# Editing a minibinder against the ascorbate-specific PTS system EIIA component

The target is the ascorbate-specific PTS system EIIA component from Lactobacillales.

Target sequence: MIQDILEDEHIILQADANDWQDLIQIVSQPLIKDETITQQYVQAMIQSVNDFGPYIVIGKHLALAHARPEDGANKLGLSVATVKDPVRFGNTENDPVKIIFCLSAIDSFSHLNIMKYLVQLINDEEKTKQLDEVTTIEDFKKILLNG

Starting binder sequence: MKLKSKKKRKKKLKELKKILGKKYDEFYEKALNAESIDEGFDILNEMAEKGYDDFDDFNLFVKVLIN

This is the structural model for those sequences.
Amino acid sequence: MIQDILEDEHIILQADANDWQDLIQIVSQPLIKDETITQQYVQAMIQSVNDFGPYIVIGKHLALAHARPEDGANKLGLSVATVKDPVRFGNTENDPVKIIFCLSAIDSFSHLNIMKYLVQLINDEEKTKQLDEVTTIEDFKKILLNG
Amino acid sequence: MKLKSKKKRKKKLKELKKILGKKYDEFYEKALNAESIDEGFDILNEMAEKGYDDFDDFNLFVKVLIN
Repeated sequence: MIQDILEDEHIILQADANDWQDLIQIVSQPLIKDETITQQYVQAMIQSVNDFGPYIVIGKHLALAHARPEDGANKLGLSVATVKDPVRFGNTENDPVKIIFCLSAIDSFSHLNIMKYLVQLINDEEKTKQLDEVTTIEDFKKILLNG
Repeated sequence: MKLKSKKKRKKKLKELKKILGKKYDEFYEKALNAESIDEGFDILNEMAEKGYDDFDDFNLFVKVLIN
């Protein structure tokens, strides 16, 4: 369950990001600080967008940043950021991004479980709107985990 | 939970088969015939259990099955 891996320190509300590369760096910082991922992992995520386009934009206004475990994922982790100003990644169907998750998954089963949850979130437009609007971590967690 | 258009999924699966080839032959028809998001995730879980878990390939299947 994401409540077991999503700590208060992993939630960044109303981030002030200059562009999509900056946003990936911002959402990654909590996981770098607790050694869940390395700077190499962050660069791999950015490089994947450059090489393969904005594949990480997985639904309307929502992105999931991740890379291969061998790129620098040390343990299972999840962080999330909402943005002060929505950020374009270049996905014409789903831009601009308002919420971005950063996932460190060390195996396919952990990856799949979190993806399943995030897909359900994408399909809940009211919950997504509420998450974008909250200003406290406590309220963010209540909305995200209630469902 | 409902999956989106089967017609769009069929097109995406044909494109995916061109990229990934016969390695995933066991799963293309299953993915086309899935009727719910839960069934889509059951197929992905079976892929992982059987060792079909290349990270990039797996993510392409997720995109097709969930979209």

All structures and outcomes described here are predictions from a structural model, and none has been verified by measurement.

## Trial 1: Asn33Glu and Phe55Ala

Do Asn33Glu and Phe55Ala weaken or strengthen binding to the target?

Prediction: They strengthen it greatly. The starting binder has no reliable placement on the target. After the edits, Glu33 in the binder's second helix makes no lasting contact, and Ala55 in its fourth helix only grazes the target's His111. These contacts do not explain the gain. Both edits enter the working design.

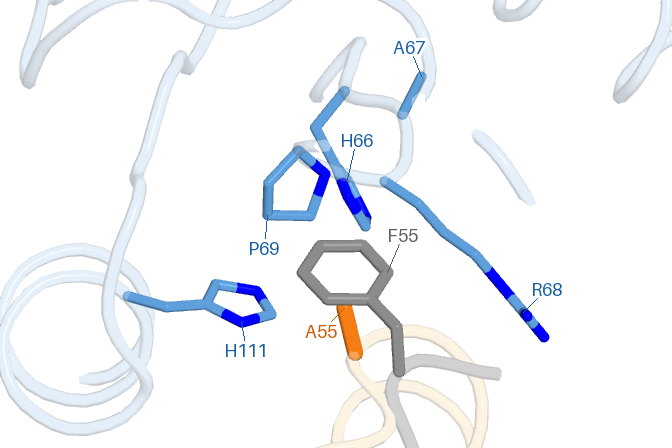
Phe55Ala near the target's His66, Arg68, Pro69 and His111, with the old side chain gray, the new one orange and target residues blue. Each close-up shows one of several predicted models, with close polar atoms joined by dashes; a bond that most other predictions lack is treated as absent in the text.

## Trial 2: Ala55Phe and Lys63Leu

Do Ala55Phe and Lys63Leu reduce the binder's affinity for the target?

Prediction: No, affinity seems to increase. The restored Phe55 packs against the target's Pro69, Ala105, Asp107, Ser108 and His111. In the same binder helix, Leu63 rests on the target's Tyr55 and Ile58, where lysine only brushed that tyrosine. Both plausibly bury more nonpolar surface, though their contributions cannot be separated. Both are kept, along with Glu33.

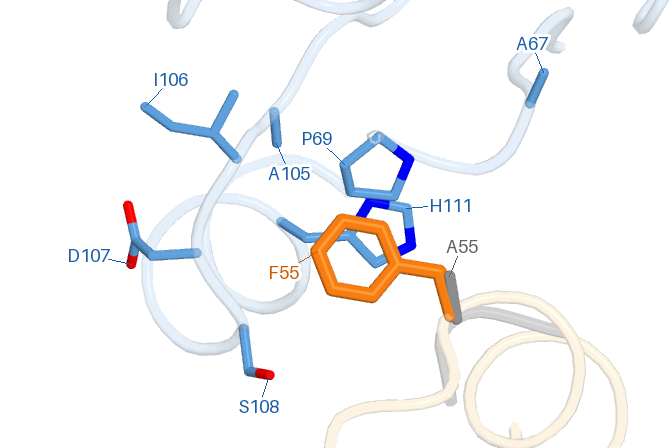
Ala55Phe among the target's Pro69, Ala105, Asp107, Ser108 and His111.

## Trial 3: Phe41Glu

Is Phe41Glu a gain-of-affinity substitution?

Prediction: No, it sharply reduces affinity. Phe41, in the binder's third helix, lies against Leu112, Met115, Lys116 and Val119 on a target helix. With glutamate, the model cannot place the binder confidently. A charged group probably suits this largely hydrophobic patch poorly, even with a lysine nearby. Phe41 stays.

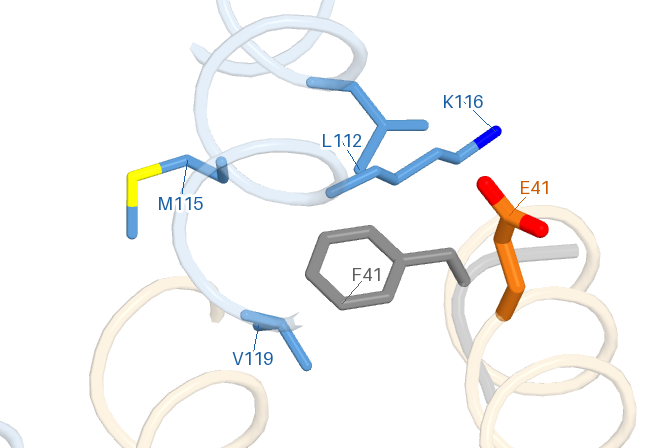
Phe41Glu beside the target's Leu112, Met115, Lys116 and Val119.

## Trial 4: Ile37Trp

Quick sanity check on Ile37Trp: gain, loss, or wash?

Prediction: A large loss. Either residue at this third-helix position packs on the target's Val119. With tryptophan, however, the binder's Asp38 loses its salt bridge to the target's Lys116, and its Asn59 stops packing on the target's His66. New packing elsewhere does not compensate. The bulky ring may shift the binder, and Ile37 stays.

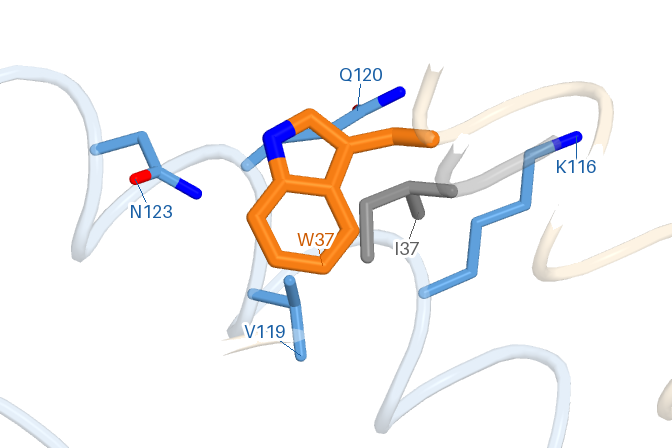
Ile37Trp near the target's Lys116, Val119, Gln120 and Asn123.

## Trial 5: Glu49Asp and Tyr52Lys

Do Glu49Asp and Tyr52Lys weaken or strengthen binding?

Prediction: They weaken it. Glu49, in the binder's third helix, packs on the target's Phe109, and Tyr52 in the following loop makes a backbone hydrogen bond to the target's Ser108. Neither replacement holds a contact, although the binder's Asp53 gains a hydrogen bond to that serine. Aspartate may be too short, or lysine may alter the loop. Neither edit is kept.

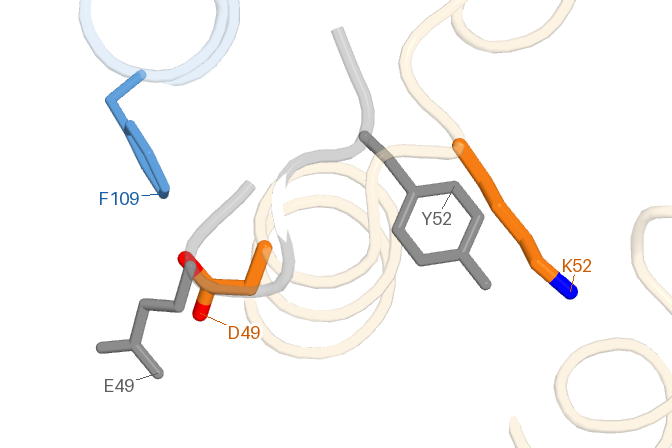
Glu49Asp and Tyr52Lys with the target's Phe109.

## Trial 6: Phe41Tyr and Phe55Leu

Do Phe41Tyr and Phe55Leu reduce the binder's affinity?

Prediction: Yes, affinity seems to fall steeply. Both phenylalanines pack broadly on the target, and the variant has no dependable placement. Tyrosine brings a hydroxyl to the hydrophobic patch around the target's Met115, while leucine removes the ring beside the target's Pro69. Either could be responsible, and both are dropped.

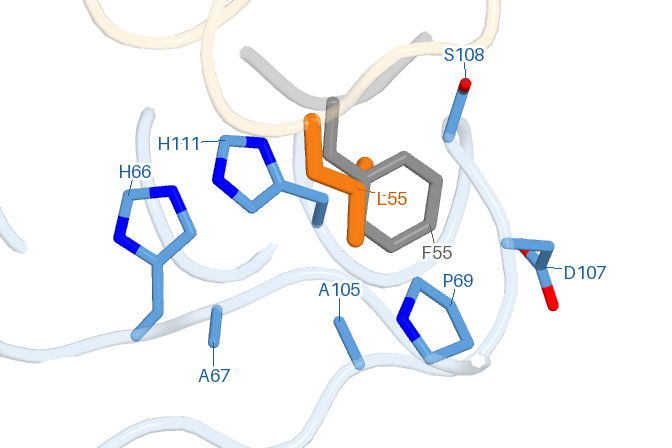
Phe55Leu among the target's Pro69, Ala105, Asp107, Ser108 and His111.

## Trial 7: Phe41Ser and Leu44Lys

Are Phe41Ser and Leu44Lys gain-of-affinity substitutions?

Prediction: No, together they greatly reduce affinity. Phe41 and Leu44 sit a turn apart on the binder's third helix, and both cover the target's Leu112. A small polar residue and a charged one likely strip away that hydrophobic cover, and the model finds no convincing complex. The working design is unchanged.

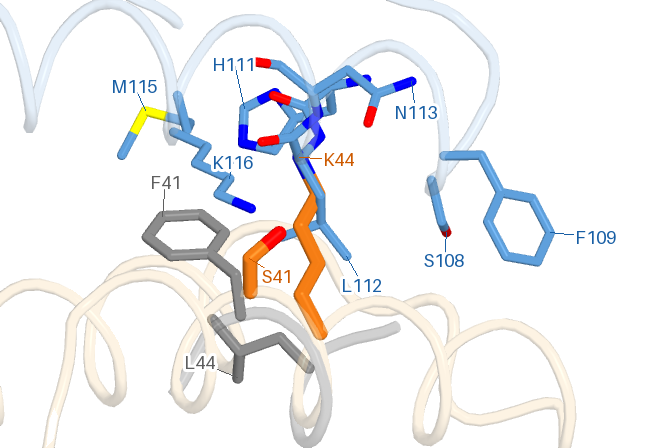
Phe41Ser and Leu44Lys, laid onto the earlier design's pose, near the target's Phe109, Leu112, Met115 and Lys116.

## Trial 8: Asp54Glu

Asp54Glu: gain, loss, or wash?

Prediction: A large loss. Asp54, in the loop before the binder's fourth helix, forms a salt bridge with the target's Arg68. Glutamate keeps the charge but makes no stable contact. The binder's Phe55 also shifts from the target's Ala105, Asp107 and Ser108 toward His66 and Ala67. Side-chain length appears to matter here, and Asp54 stays.

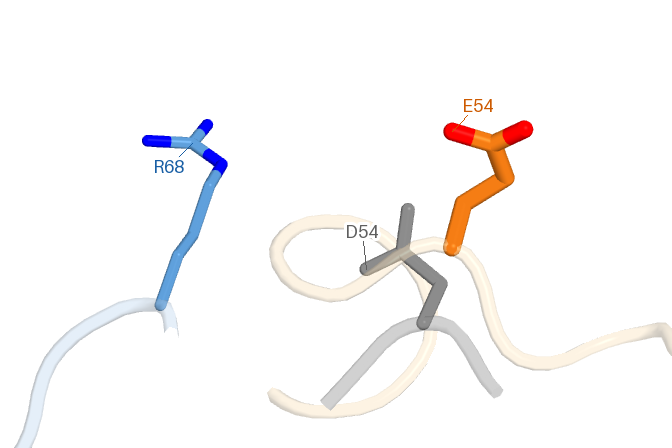
Asp54Glu beside the target's Arg68.

## Trial 9: Asn59Phe

Does Asn59Phe weaken or strengthen binding?

Prediction: It strengthens it. Asn59, in the binder's fourth helix, hydrogen-bonds to the target's His66 and His111. Phenylalanine gives up those bonds and packs against the target's Tyr55, Ile56, Ile58, His66 and Met115. Filling this mostly nonpolar site seems to be worth more than the polar contacts. Phe59 joins the working design.

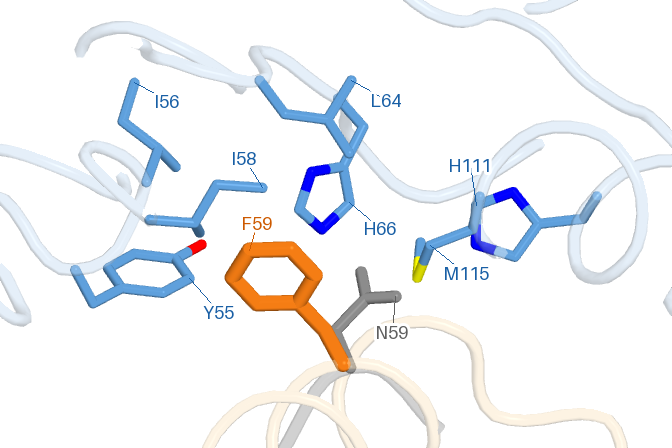
Asn59Phe among the target's Tyr55, Ile56, Ile58, His66, His111 and Met115.

## Trial 10: Val62Ala

Does Val62Ala reduce the binder's affinity?

Prediction: Yes, affinity seems to drop sharply. Val62, in the binder's fourth helix, packs on the target's Met115, which alanine scarcely reaches. The binder's Phe55 also loses its packing on the target's Asp107 and Ser108. Valine probably fills a gap and helps seat the helix, and it is retained.

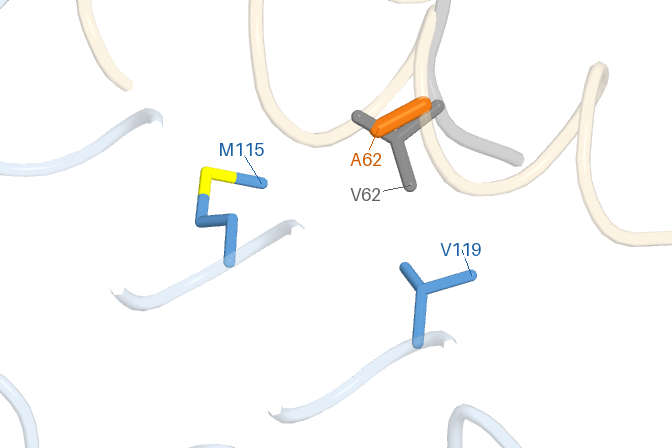
Val62Ala beside the target's Met115 and Val119.

## Trial 11: Val62Glu

Is Val62Glu a gain-of-affinity substitution?

Prediction: No, it greatly reduces affinity. Valine's contact with the target's Met115 gives way to a complex the model cannot settle on. Burying a carboxylate against methionine is likely costly. Together with the alanine result, this suggests a need for both nonpolar character and enough bulk. Val62 stays.

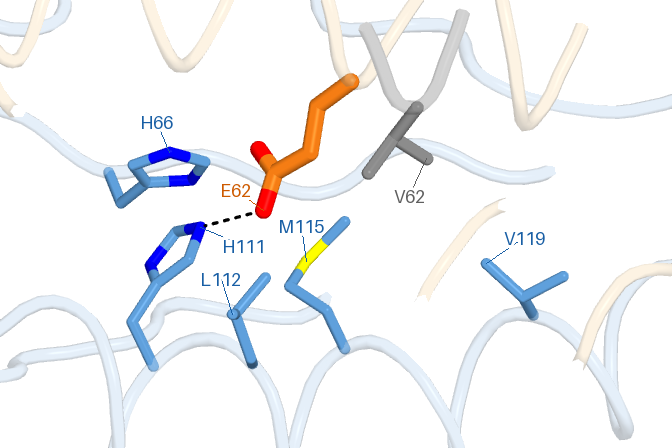
Val62Glu near the target's His66, His111, Leu112, Met115 and Val119.

## Trial 12: Ile66Thr

Quick check on Ile66Thr: gain, loss, or wash?

Prediction: A loss. Ile66, late in the binder's fourth helix, only lightly touches the target's Ile58 and Val119. Threonine packs on that valine, while the binder's Phe59 gains the target's Leu64 and its Ile37 loses the target's Gln120. These small exchanges do not clearly explain the result. Ile66 stays.

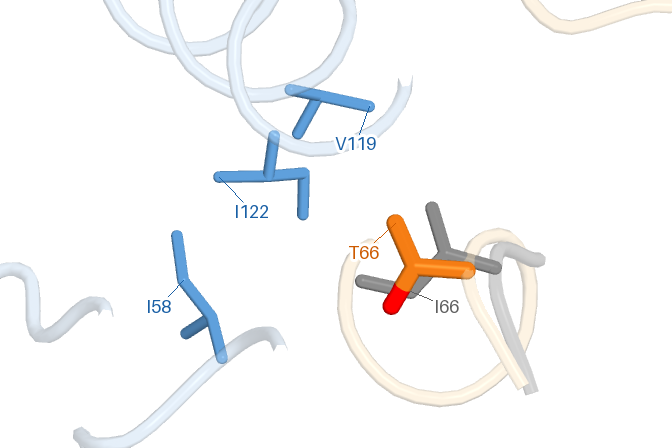
Ile66Thr near the target's Ile58, Val119 and Ile122.

## Trial 13: Asp56Glu and Ile66Trp

Do Asp56Glu and Ile66Trp weaken or strengthen binding?

Prediction: They weaken it. Asp56, in the binder's fourth helix, makes a salt bridge with the target's Arg68. Glutamate still packs there but trades the bridge for hydrogen bonds to the target's Tyr55 and His66. Trp66 packs on the target's Ile58, Gly59, Val119 and Ile122 and hydrogen-bonds to Asn123, while the binder's Ile37 loses that valine. The lost bridge or crowding by tryptophan could outweigh the new contacts. Neither edit is kept.

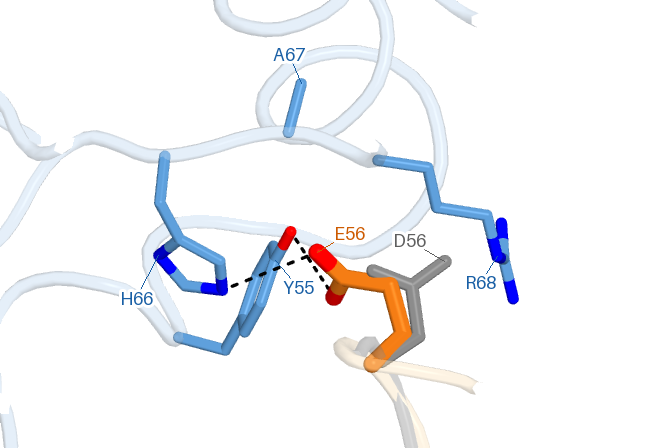
Asp56Glu beside the target's Tyr55, His66, Ala67 and Arg68.

## Trial 14: Ile37Thr and Asn45Glu

Do Ile37Thr and Asn45Glu reduce the binder's affinity?

Prediction: Yes, affinity seems to decrease greatly. The binder's Ile37 packs on the target's Val119 and Gln120, whereas threonine just skims the valine. Further along the third helix, Asn45 and Glu45 both only brush the target around Phe109 and Leu112. Lost hydrophobic packing is a plausible cause, but the added charge may also contribute. Both edits are dropped.

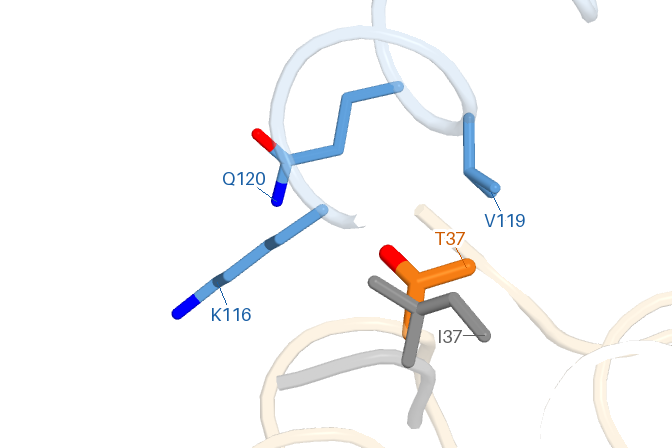
Ile37Thr near the target's Lys116, Val119 and Gln120.

## Trial 15: Asn45Tyr and Phe59Tyr

Are Asn45Tyr and Phe59Tyr gain-of-affinity substitutions?

Prediction: No, affinity is about the same. Tyr45 turns a glancing contact into packing on the target's Phe109 and Leu112, plus a hydrogen bond to Asn113. Tyr59 keeps most of phenylalanine's packing and hydrogen-bonds to the backbone of the target's Leu64. The new bonds may only repay the cost of taking polar groups out of water, or the edits may offset each other. Neither is carried forward.

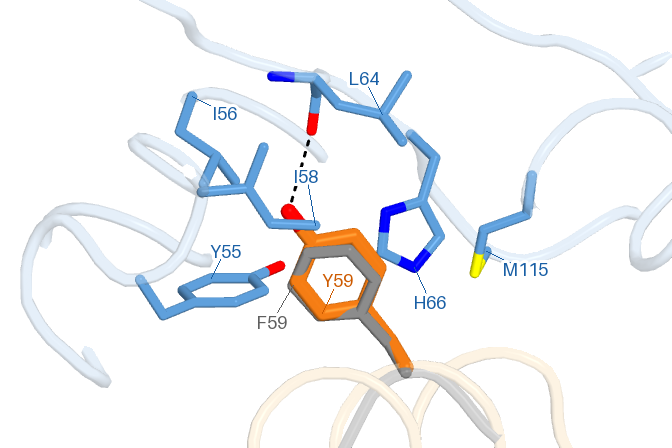
Phe59Tyr among the target's Tyr55, Ile56, Ile58, Leu64, His66 and Met115.

## Trial 16: Phe55His and Phe59Asn

Phe55His with Phe59Asn: gain, loss, or wash?

Prediction: A loss. The binder's His55 keeps phenylalanine's contacts except the target's Asp107. Asn59 regains its hydrogen bonds to the target's His66 and His111 but gives up packing on Tyr55, Ile56 and Ile58. This reverses trial 9 and could alone account for the decline, so the effect of His55 is unclear. Both phenylalanines stay.

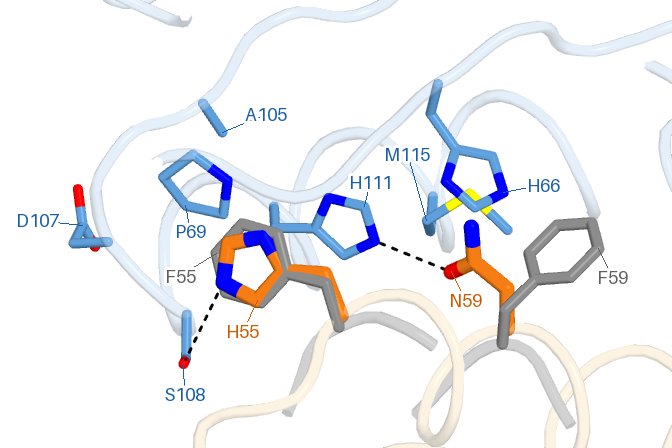
Phe55His and Phe59Asn near the target's His66, Pro69, Asp107, His111 and Met115.

## Trial 17: Phe41Ile

Does Phe41Ile weaken or strengthen binding?

Prediction: It weakens it greatly. Isoleucine is hydrophobic too, yet the binder no longer docks reliably. The smaller, branched side chain probably cannot span the target's Leu112, Met115, Lys116 and Val119 as the flat ring does. Phe41 stays.

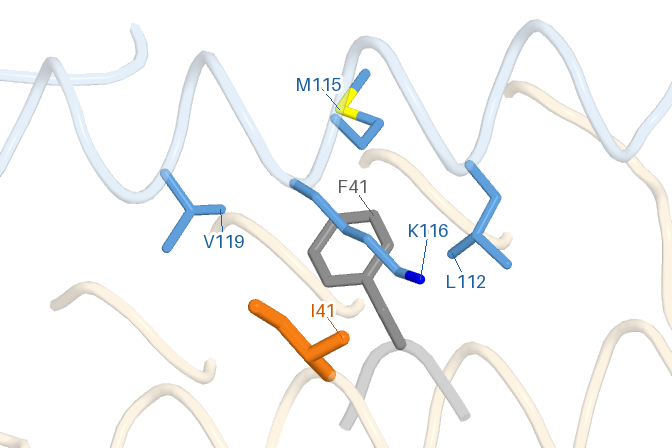
Phe41Ile beside the target's Leu112, Met115, Lys116 and Val119.

## The resulting design

The best design overall comes from trial 9 and carries Asn33Glu, Asn59Phe and Lys63Leu. It has a confidently modelled interface and is predicted to bind far better than the starting binder.

Final binder sequence: MKLKSKKKRKKKLKELKKILGKKYDEFYEKALEAESIDEGFDILNEMAEKGYDDFDDFFLFVLVLIN

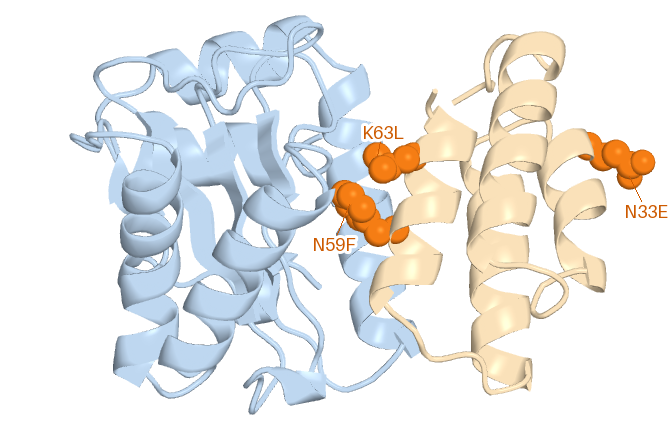
The whole final complex, with the target pale blue, the binder pale orange and side chains that differ from the start as orange spheres.

## What this target wants from a binder

The predictions favor close hydrophobic packing along the target helix from Ser108 to Gln120. On the binder, that means Phe41 at the center, supported by Ile37, Leu44, Phe58 and Val62. Every variant that replaces Phe41 loses its confident placement, and the binder's positions 37 and 62 seem to need medium-sized nonpolar side chains.

They also favor an aromatic ring at binder position 59 and a leucine at 63, facing the target's Tyr55 and Ile58, and a phenylalanine at binder position 55, between the target's Pro69 and His111. Salt bridges complete the modelled interface: the binder's Asp38 pairs with the target's Lys116, and its Asp54 and Asp56 with the target's Arg68.

The predictions argue against putting charges on the hydrophobic patches, shrinking the central side chains, placing tryptophan at binder position 37, or lengthening the aspartates that face the target's Arg68. Extra contacts alone do not ensure higher predicted affinity, especially when existing ones are lost.